# Fitting a nanobody to a heavy-metal-associated domain

A surface made of small hydrophobic side chains, glycines and acidic groups poses a mixed chemical problem. A binder has to cover the nonpolar parts while leaving nearby charges and backbone groups with either water or a polar partner. The site on this target, a heavy-metal-associated domain-containing protein from Acidocella sp., presented that mixture across helices and adjoining loops.

Target sequence: MTGIQKAEGQWHEFAVPEMHCGGCVRAIEAAVKAVEPDALVVAELEARRVKVKGTLAAGVYQEAIEGAGFDARLV

Starting nanobody: QVQLVESGGGLVQPRGSLRLSCAASGFTVSSYIMSWYRQAPGKEREMVSTILEKYDVINYSDSVKGRFTISRDNAKNTVYLHMNSLKPEDTAVYYCNAQSRKVSPWGQGTQVTVSS

This is the structural model for those sequences.
Amino acid sequence: MTGIQKAEGQWHEFAVPEMHCGGCVRAIEAAVKAVEPDALVVAELEARRVKVKGTLAAGVYQEAIEGAGFDARLV
Amino acid sequence: QVQLVESGGGLVQPRGSLRLSCAASGFTVSSYIMSWYRQAPGKEREMVSTILEKYDVINYSDSVKGRFTISRDNAKNTVYLHMNSLKPEDTAVYYCNAQSRKVSPWGQGTQVTVSS
């Protein structure tokens, strides 16, 4: 056993139909990072999709995206 | 009407302690993502600590881990930031924020000054 590995996060994907601009993306990223600073956030503006890699339940990231002002639906 | 009021800031010596309060009206703190942010002169506002009670989530920025503790008192509808081992770098205006689709209120801020 070479060491204890940190628990790896999981990707969660959300449809975010109201995400229309870069400001929306920045607001969403900030909201997700507030609940988990080490989370990875990938926003695909043209597809209206947000992908989050993190260690928390998907509901947490949905709450964060909705807290930024945007409906979010787990895909 | 939705409102957040911060209080408890002041002037303190290094290694001192303060407790900041964020009293909410018009909504219930336990139902929302509640965060403390701070902004020092000439710097961007940065997240300090976040609590989401629904999922038992509490997070801290690396700069405050082990020194600050976020908590809440649902009977008083208030969120606290307990600040220990304060450093001059902690000098800033501290803001409370609630994240909600309908309203994302900020308070007026409370000044914390740690003498050098």

Residues are numbered sequentially along each chain, without an antibody numbering scheme. All structures and binding outcomes here were computed, and none was measured. Each candidate was made from, and compared with, the best design so far, called the current lead.

## 1. R101F

R101F, in the binder's CDR3, brought a large predicted loss. The arginine had formed a salt bridge with target D71, whereas the phenylalanine candidate could not be placed reliably on the target. A rigid, uncharged ring probably suited this acidic neighbourhood less well than a flexible cation. The starting design remained the current lead.

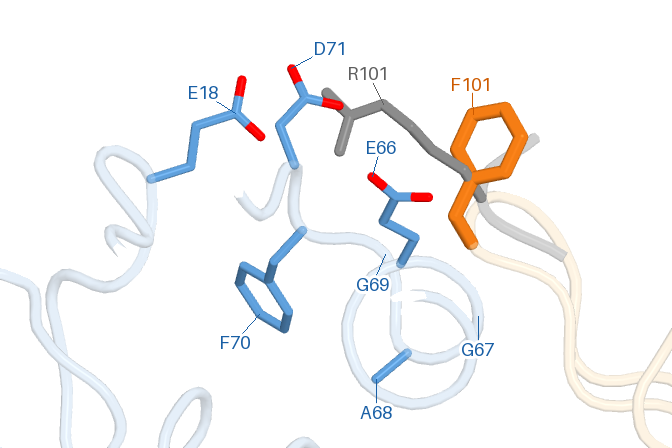
R101F near target E66, G67 and D71, with the old side chain gray, the new one orange and target residues blue. The close-ups each come from a single predicted structure, whose polar contacts are dashed; the description keeps to bonds found in a majority of the models.

## 2. N59T

With N59T in CDR2, predicted affinity increased greatly, and this candidate became the current lead. Both asparagine and threonine hydrogen-bonded to the backbone of target V35 and lay against target V35 and P37. The shorter side chain may have fitted more comfortably, but the unchanged contacts did not explain the gain.

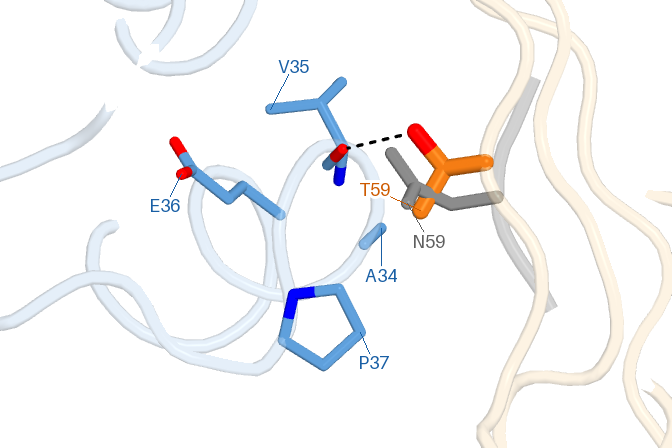
N59T beside target A34, V35 and P37.

## 3. V57A

The CDR2 change V57A scored far below the current lead. Valine had rested against target L56 and V60, and with alanine no dependable binding arrangement emerged. Removing two methyl groups likely left this hydrophobic patch poorly covered.

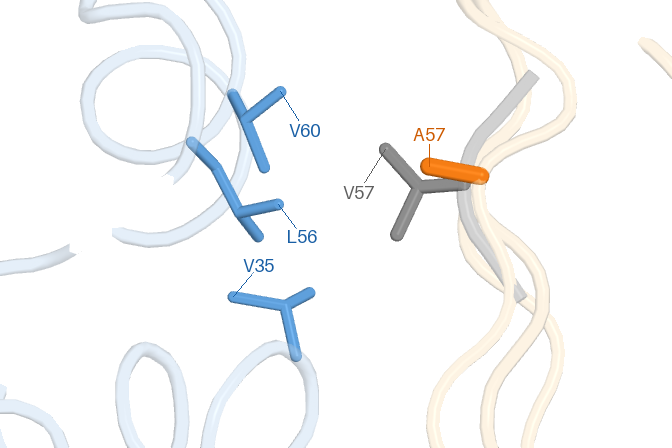
V57A overlaid on the earlier pose, near target V35, L56 and V60.

## 4. L52F and T59S

Together, L52F and T59S in CDR2 were predicted to be beneficial, and both were carried forward. Phenylalanine met target V60 and E63, as leucine had, but offered a broader surface. Serine gave up threonine's packing against target V35 and P37, kept the hydrogen bond to the V35 backbone and added one to the backbone of target A34. This comparison alone could not divide the credit.

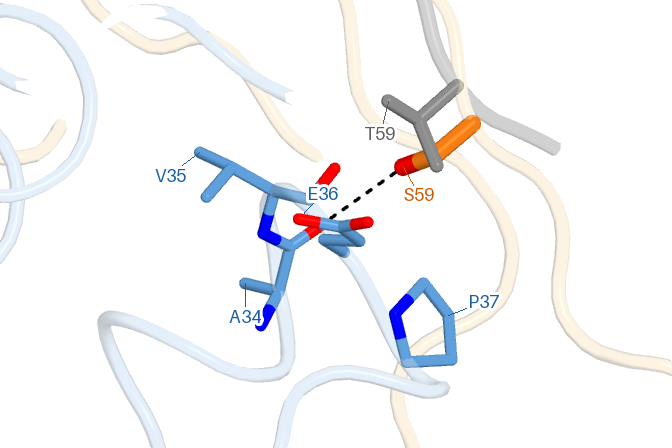
T59S beside target A34, V35 and P37.

## 5. K54P, Y55N and S59G

Combining K54P, Y55N and S59G in CDR2 was expected to hurt badly. In the current lead, binder K54 paired with target E63, binder Y55 covered target A57, G59 and V60, and binder S59 bonded to the target backbone. The candidate removed a charge, a ring and a hydroxyl at once and yielded no convincing complex, so no single cause could be identified.

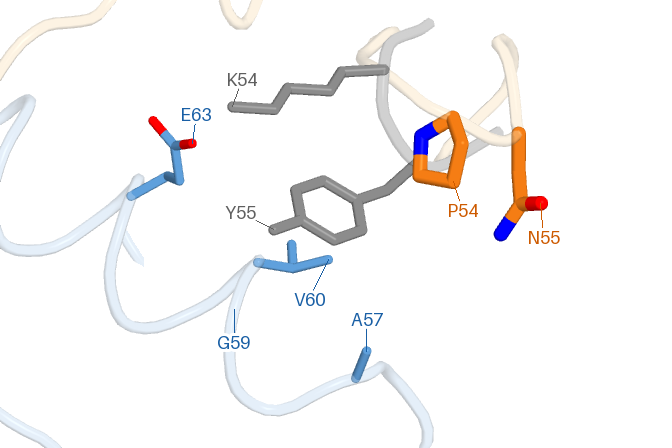
Y55N and K54P superimposed on the earlier pose, with target A57, G59, V60 and E63.

## 6. D56N and R101K

D56N in CDR2 with R101K in CDR3 was predicted to be neutral, and neither was kept. Binder position 56 had no persistent target contact in either form. Binder R101 had by now bridged to both E18 and D71 of the target; lysine retained the D71 bridge and touched target G69. Another positive side chain therefore appeared acceptable here.

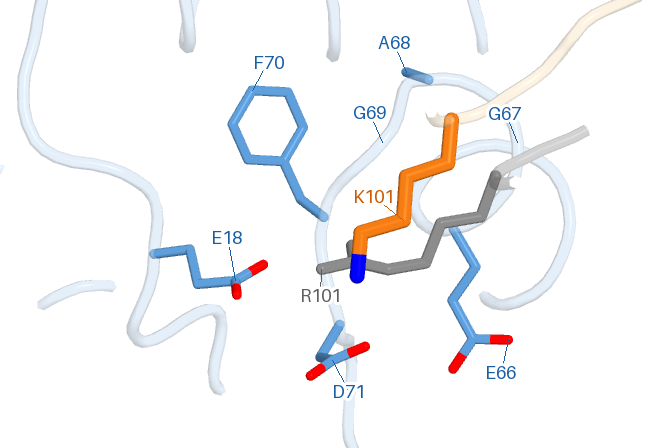
R101K among target E18, G69 and D71.

## 7. I33D and Y55H

Predicted affinity decreased sharply with I33D in CDR1 and Y55H in CDR2. The isoleucine had contacted target V35 and A64, and the tyrosine had covered target A57, G59 and V60. The candidate's placement was uncertain. Burying aspartate against nonpolar groups is generally costly, although the smaller, more polar histidine ring could also have contributed.

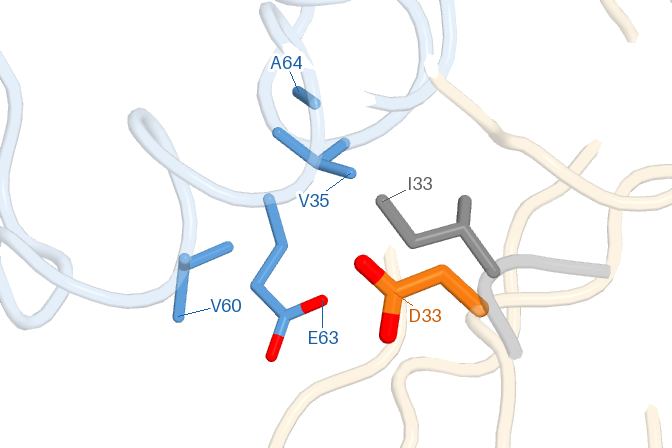
I33D laid onto the earlier pose, near target V35, E63 and A64.

## 8. I33Y, K54D and S100H

The candidate carrying I33Y, K54D and S100H, one change in each CDR, scored far below the current lead. No trustworthy pose was found. Aspartate may have been repelled by target E63, the lysine's former partner, and tyrosine may have crowded the isoleucine's place against target V35 and A64. Binder S100 had only grazed target E66 and G67.

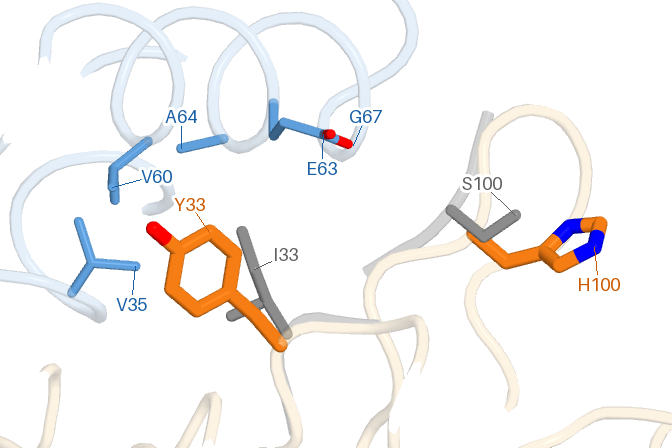
I33Y and S100H overlaid on the earlier pose, with target V35, E63, A64 and G67.

## 9. T50L and K54F

A large predicted loss followed T50L and K54F in CDR2. The threonine had nestled against target A34 and V35 while hydrogen-bonding to the A34 backbone. Leucine had no hydroxyl to offer, and phenylalanine could not replace the lysine's salt bridge to target E63. Either change might explain why the model settled on no clear binding mode.

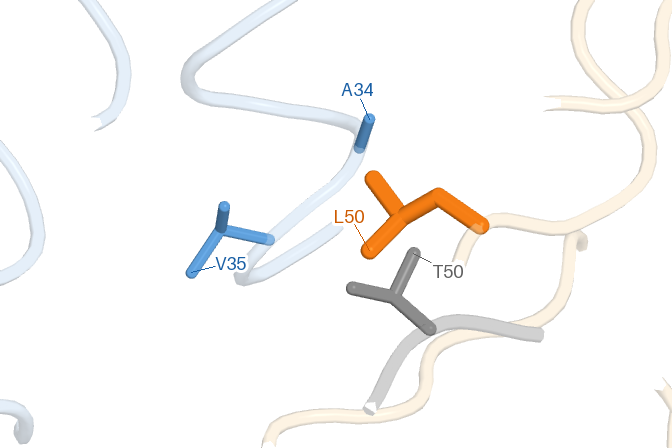
T50L next to target A34 and V35.

## 10. F52L

The reversion F52L was predicted to be strongly deleterious. Without the ring that lay against target V60 and E63, the nanobody could not be positioned with confidence. This isolated the value of phenylalanine in the current lead. Leucine had been workable when binder position 59 held asparagine or threonine, so the need for the ring may have depended on having serine there.

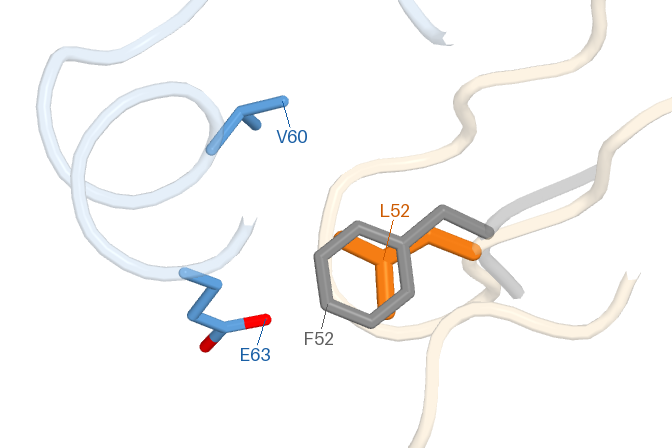
F52L beside target V60 and E63.

## 11. D56N

On its own, D56N scored about level with the current lead and was not adopted. Neither side chain engaged the target consistently, so this CDR2 charge seemed unimportant. The result also suggested that candidate 6 had not concealed two large, opposing effects.

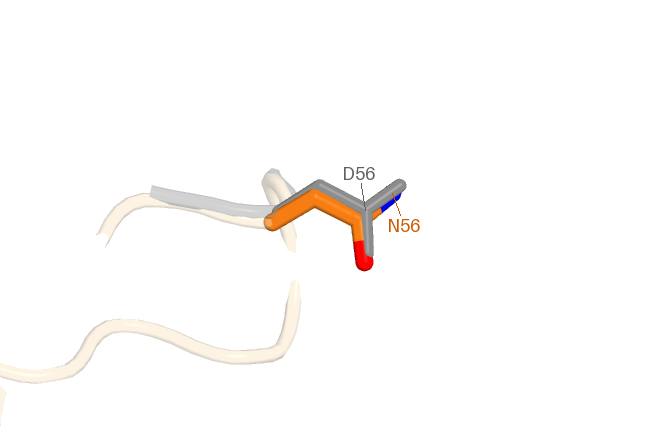
D56N, with no target residue close enough to be drawn.

## 12. T50V, S59G and R101L

T50V, S59G and R101L together lowered predicted affinity greatly. The two CDR2 changes removed hydroxyls from residues that had bonded to the target backbone at A34 and V35, while the CDR3 change removed the charge paired with target E18 and D71. No reliable complex resulted. Lost polar partnerships were a plausible cause, though their separate shares remained unknown.

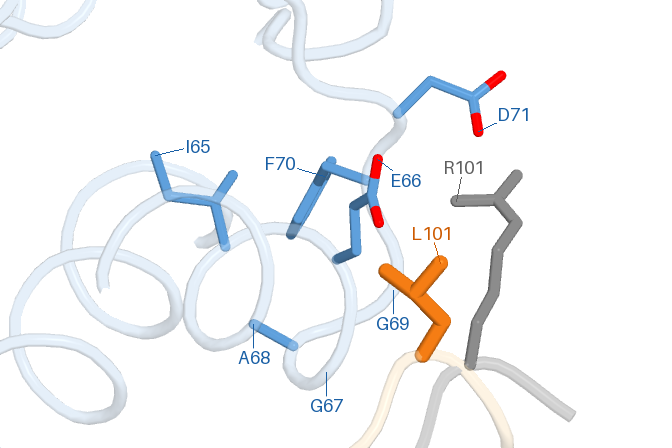
R101L superimposed on the earlier pose, near target E66, G69 and D71.

## 13. I33E and F52K

The pair I33E and F52K was expected to hurt severely. Binder I33 had met target V35 and A64, and binder F52 had met target V60 and E63. Both hydrophobic side chains became charged, and the binding geometry was left unresolved. The cost of stripping water from those charges probably outweighed any attraction between the lysine and target E63.

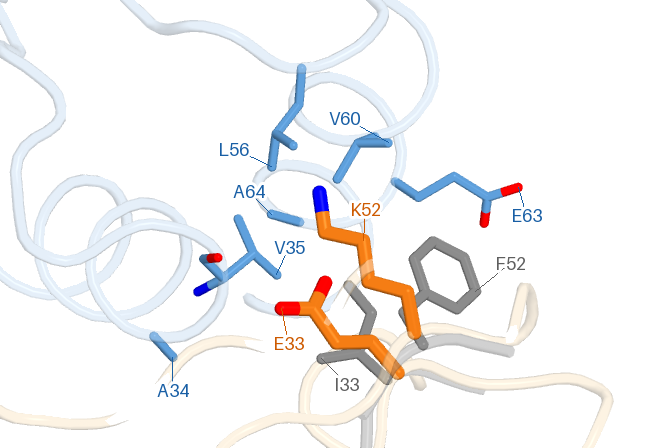
I33E and F52K laid onto the earlier pose, with target V35, V60, E63 and A64.

## 14. I33F and R101Y

With I33F and R101Y, the candidate scored far below the current lead. Phenylalanine kept the isoleucine's contacts with target V35 and A64 and also reached target V60 and E63. Tyrosine exchanged the arginine's salt bridges for a hydrogen bond to target D71 and packing against target E66. Meanwhile, binder T50 stopped packing against target A34. Added bulk may have disturbed the fit, or the lost charge may have mattered; touching more residues did not ensure a better prediction.

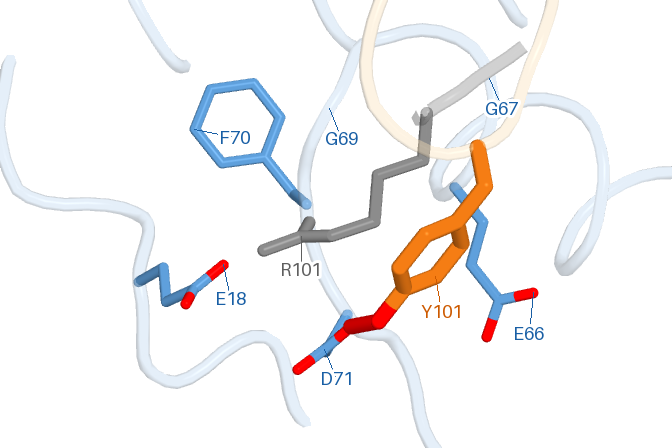
R101Y near target E18, E66 and D71.

## 15. Q99R, R101K and V103D

The CDR3 changes Q99R, R101K and V103D gave a predicted gain, and all three entered the current lead. Binder Q99 had touched target A31 and G67, whereas R99 touched only G67. Binder K101 lay against target E66 without the arginine's bridges to target E18 and D71, and binder position 103 made no lasting contact before or after. These contacts did not account for the improvement, and no one change could be credited.

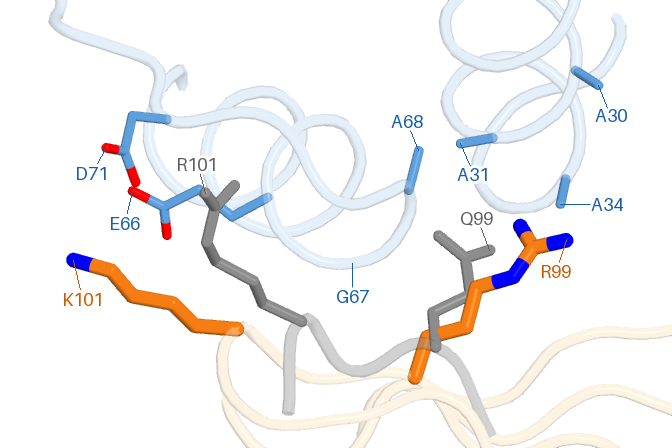
R101K and Q99R with target A31, E66, G67 and D71.

## 16. T50Y and Y55F

T50Y with Y55F in CDR2 was predicted to be highly deleterious, and the candidate had no well-defined pose. Tyrosine may have been too large for the threonine's place against target A34 and V35. Phenylalanine preserved the ring that had covered target A57, G59 and V60, making it the milder change chemically, but it was not tested alone.

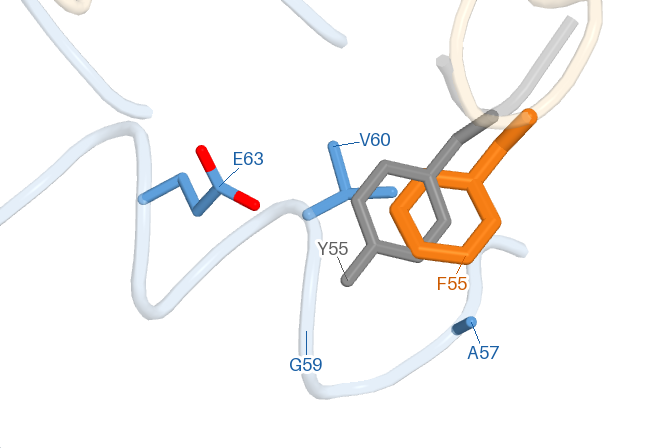
Y55F overlaid on the earlier pose, beside target A57, G59 and V60.

## 17. S100N

Predicted affinity was essentially unchanged by S100N in CDR3, so the current lead kept its serine. Both side chains merely brushed target E66 and G67, consistent with a peripheral position. A contact between binder framework residue M47 and target P37 disappeared without an evident net cost.

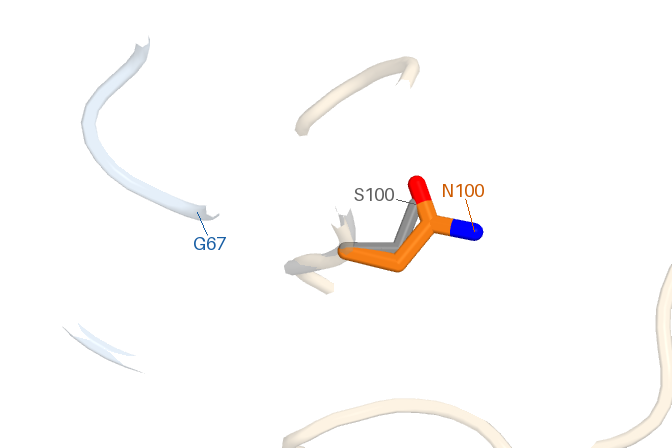
S100N near target G67.

## 18. I33V, S100E and S104W

I33V in CDR1, with S100E and S104W in CDR3, produced a large predicted loss and no credible placement. Valine shortened a side chain that had contacted target V35, E63 and A64. Glutamate added negative charge near target E66, and tryptophan replaced a small serine that had hydrogen-bonded to the backbone of target G67. Any of these could have contributed.

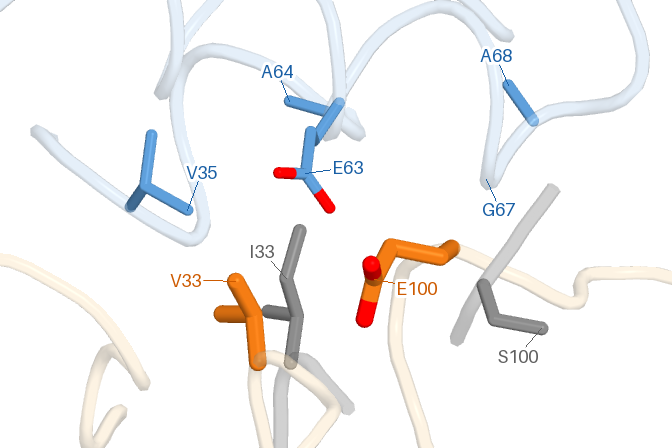
I33V and S100E superimposed on the earlier pose, with target V35, E63, A64 and G67.

## The final design and what the predictions favored

Candidate 15 was the best overall and scored far above the starting nanobody. Relative to the start, it carried L52F, N59S, Q99R, R101K and V103D.

Final sequence: QVQLVESGGGLVQPRGSLRLSCAASGFTVSSYIMSWYRQAPGKEREMVSTIFEKYDVISYSDSVKGRFTISRDNAKNTVYLHMNSLKPEDTAVYYCNARSKKDSPWGQGTQVTVSS

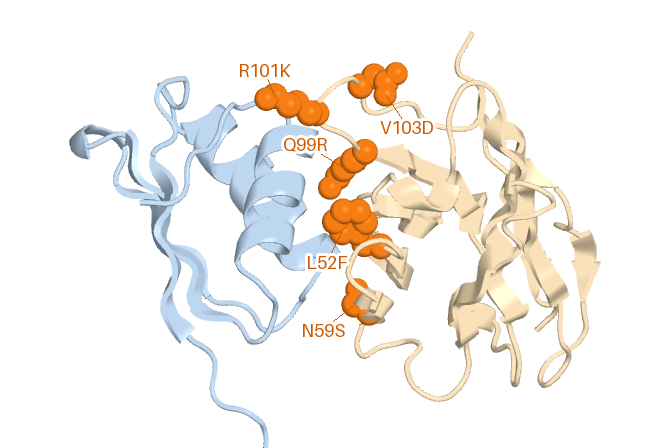
The whole final complex, with the target pale blue, the binder pale orange and side chains that differ from the start as orange spheres.

The predictions favored a hydrophobic centre supplied mainly by CDR2. In the confidently modelled final interface, binder F52, Y55 and V57 gathered around target V60, while binder I33 covered target V35, E63 and A64, and binder M47 met target A34 and P37. Single changes supported phenylalanine over leucine at 52 and valine over alanine at 57. The case for isoleucine at 33 and tyrosine at 55 rested on combined changes and was less certain.

Around that centre, the favored design used small hydroxyl-bearing residues to engage the target backbone: binder T50 and S59 at target A34 and V35, and binder S104 at target G67. Threonine also served well at 59. Flexible positive side chains faced the acidic parts, with binder K54 paired to target E63 and either lysine or arginine at binder position 101, where a salt bridge was not always present. Binder positions 56 and 100 each tolerated asparagine.

The predictions disfavored shrinking binder residues 52 or 57 and placing an uncharged side chain at 101. On the weaker evidence of combined changes, they also argued against charges at 33 or 52, aromatic bulk at 33 or 50, and removing the positive charge at 54 or the hydroxyls that met the target backbone.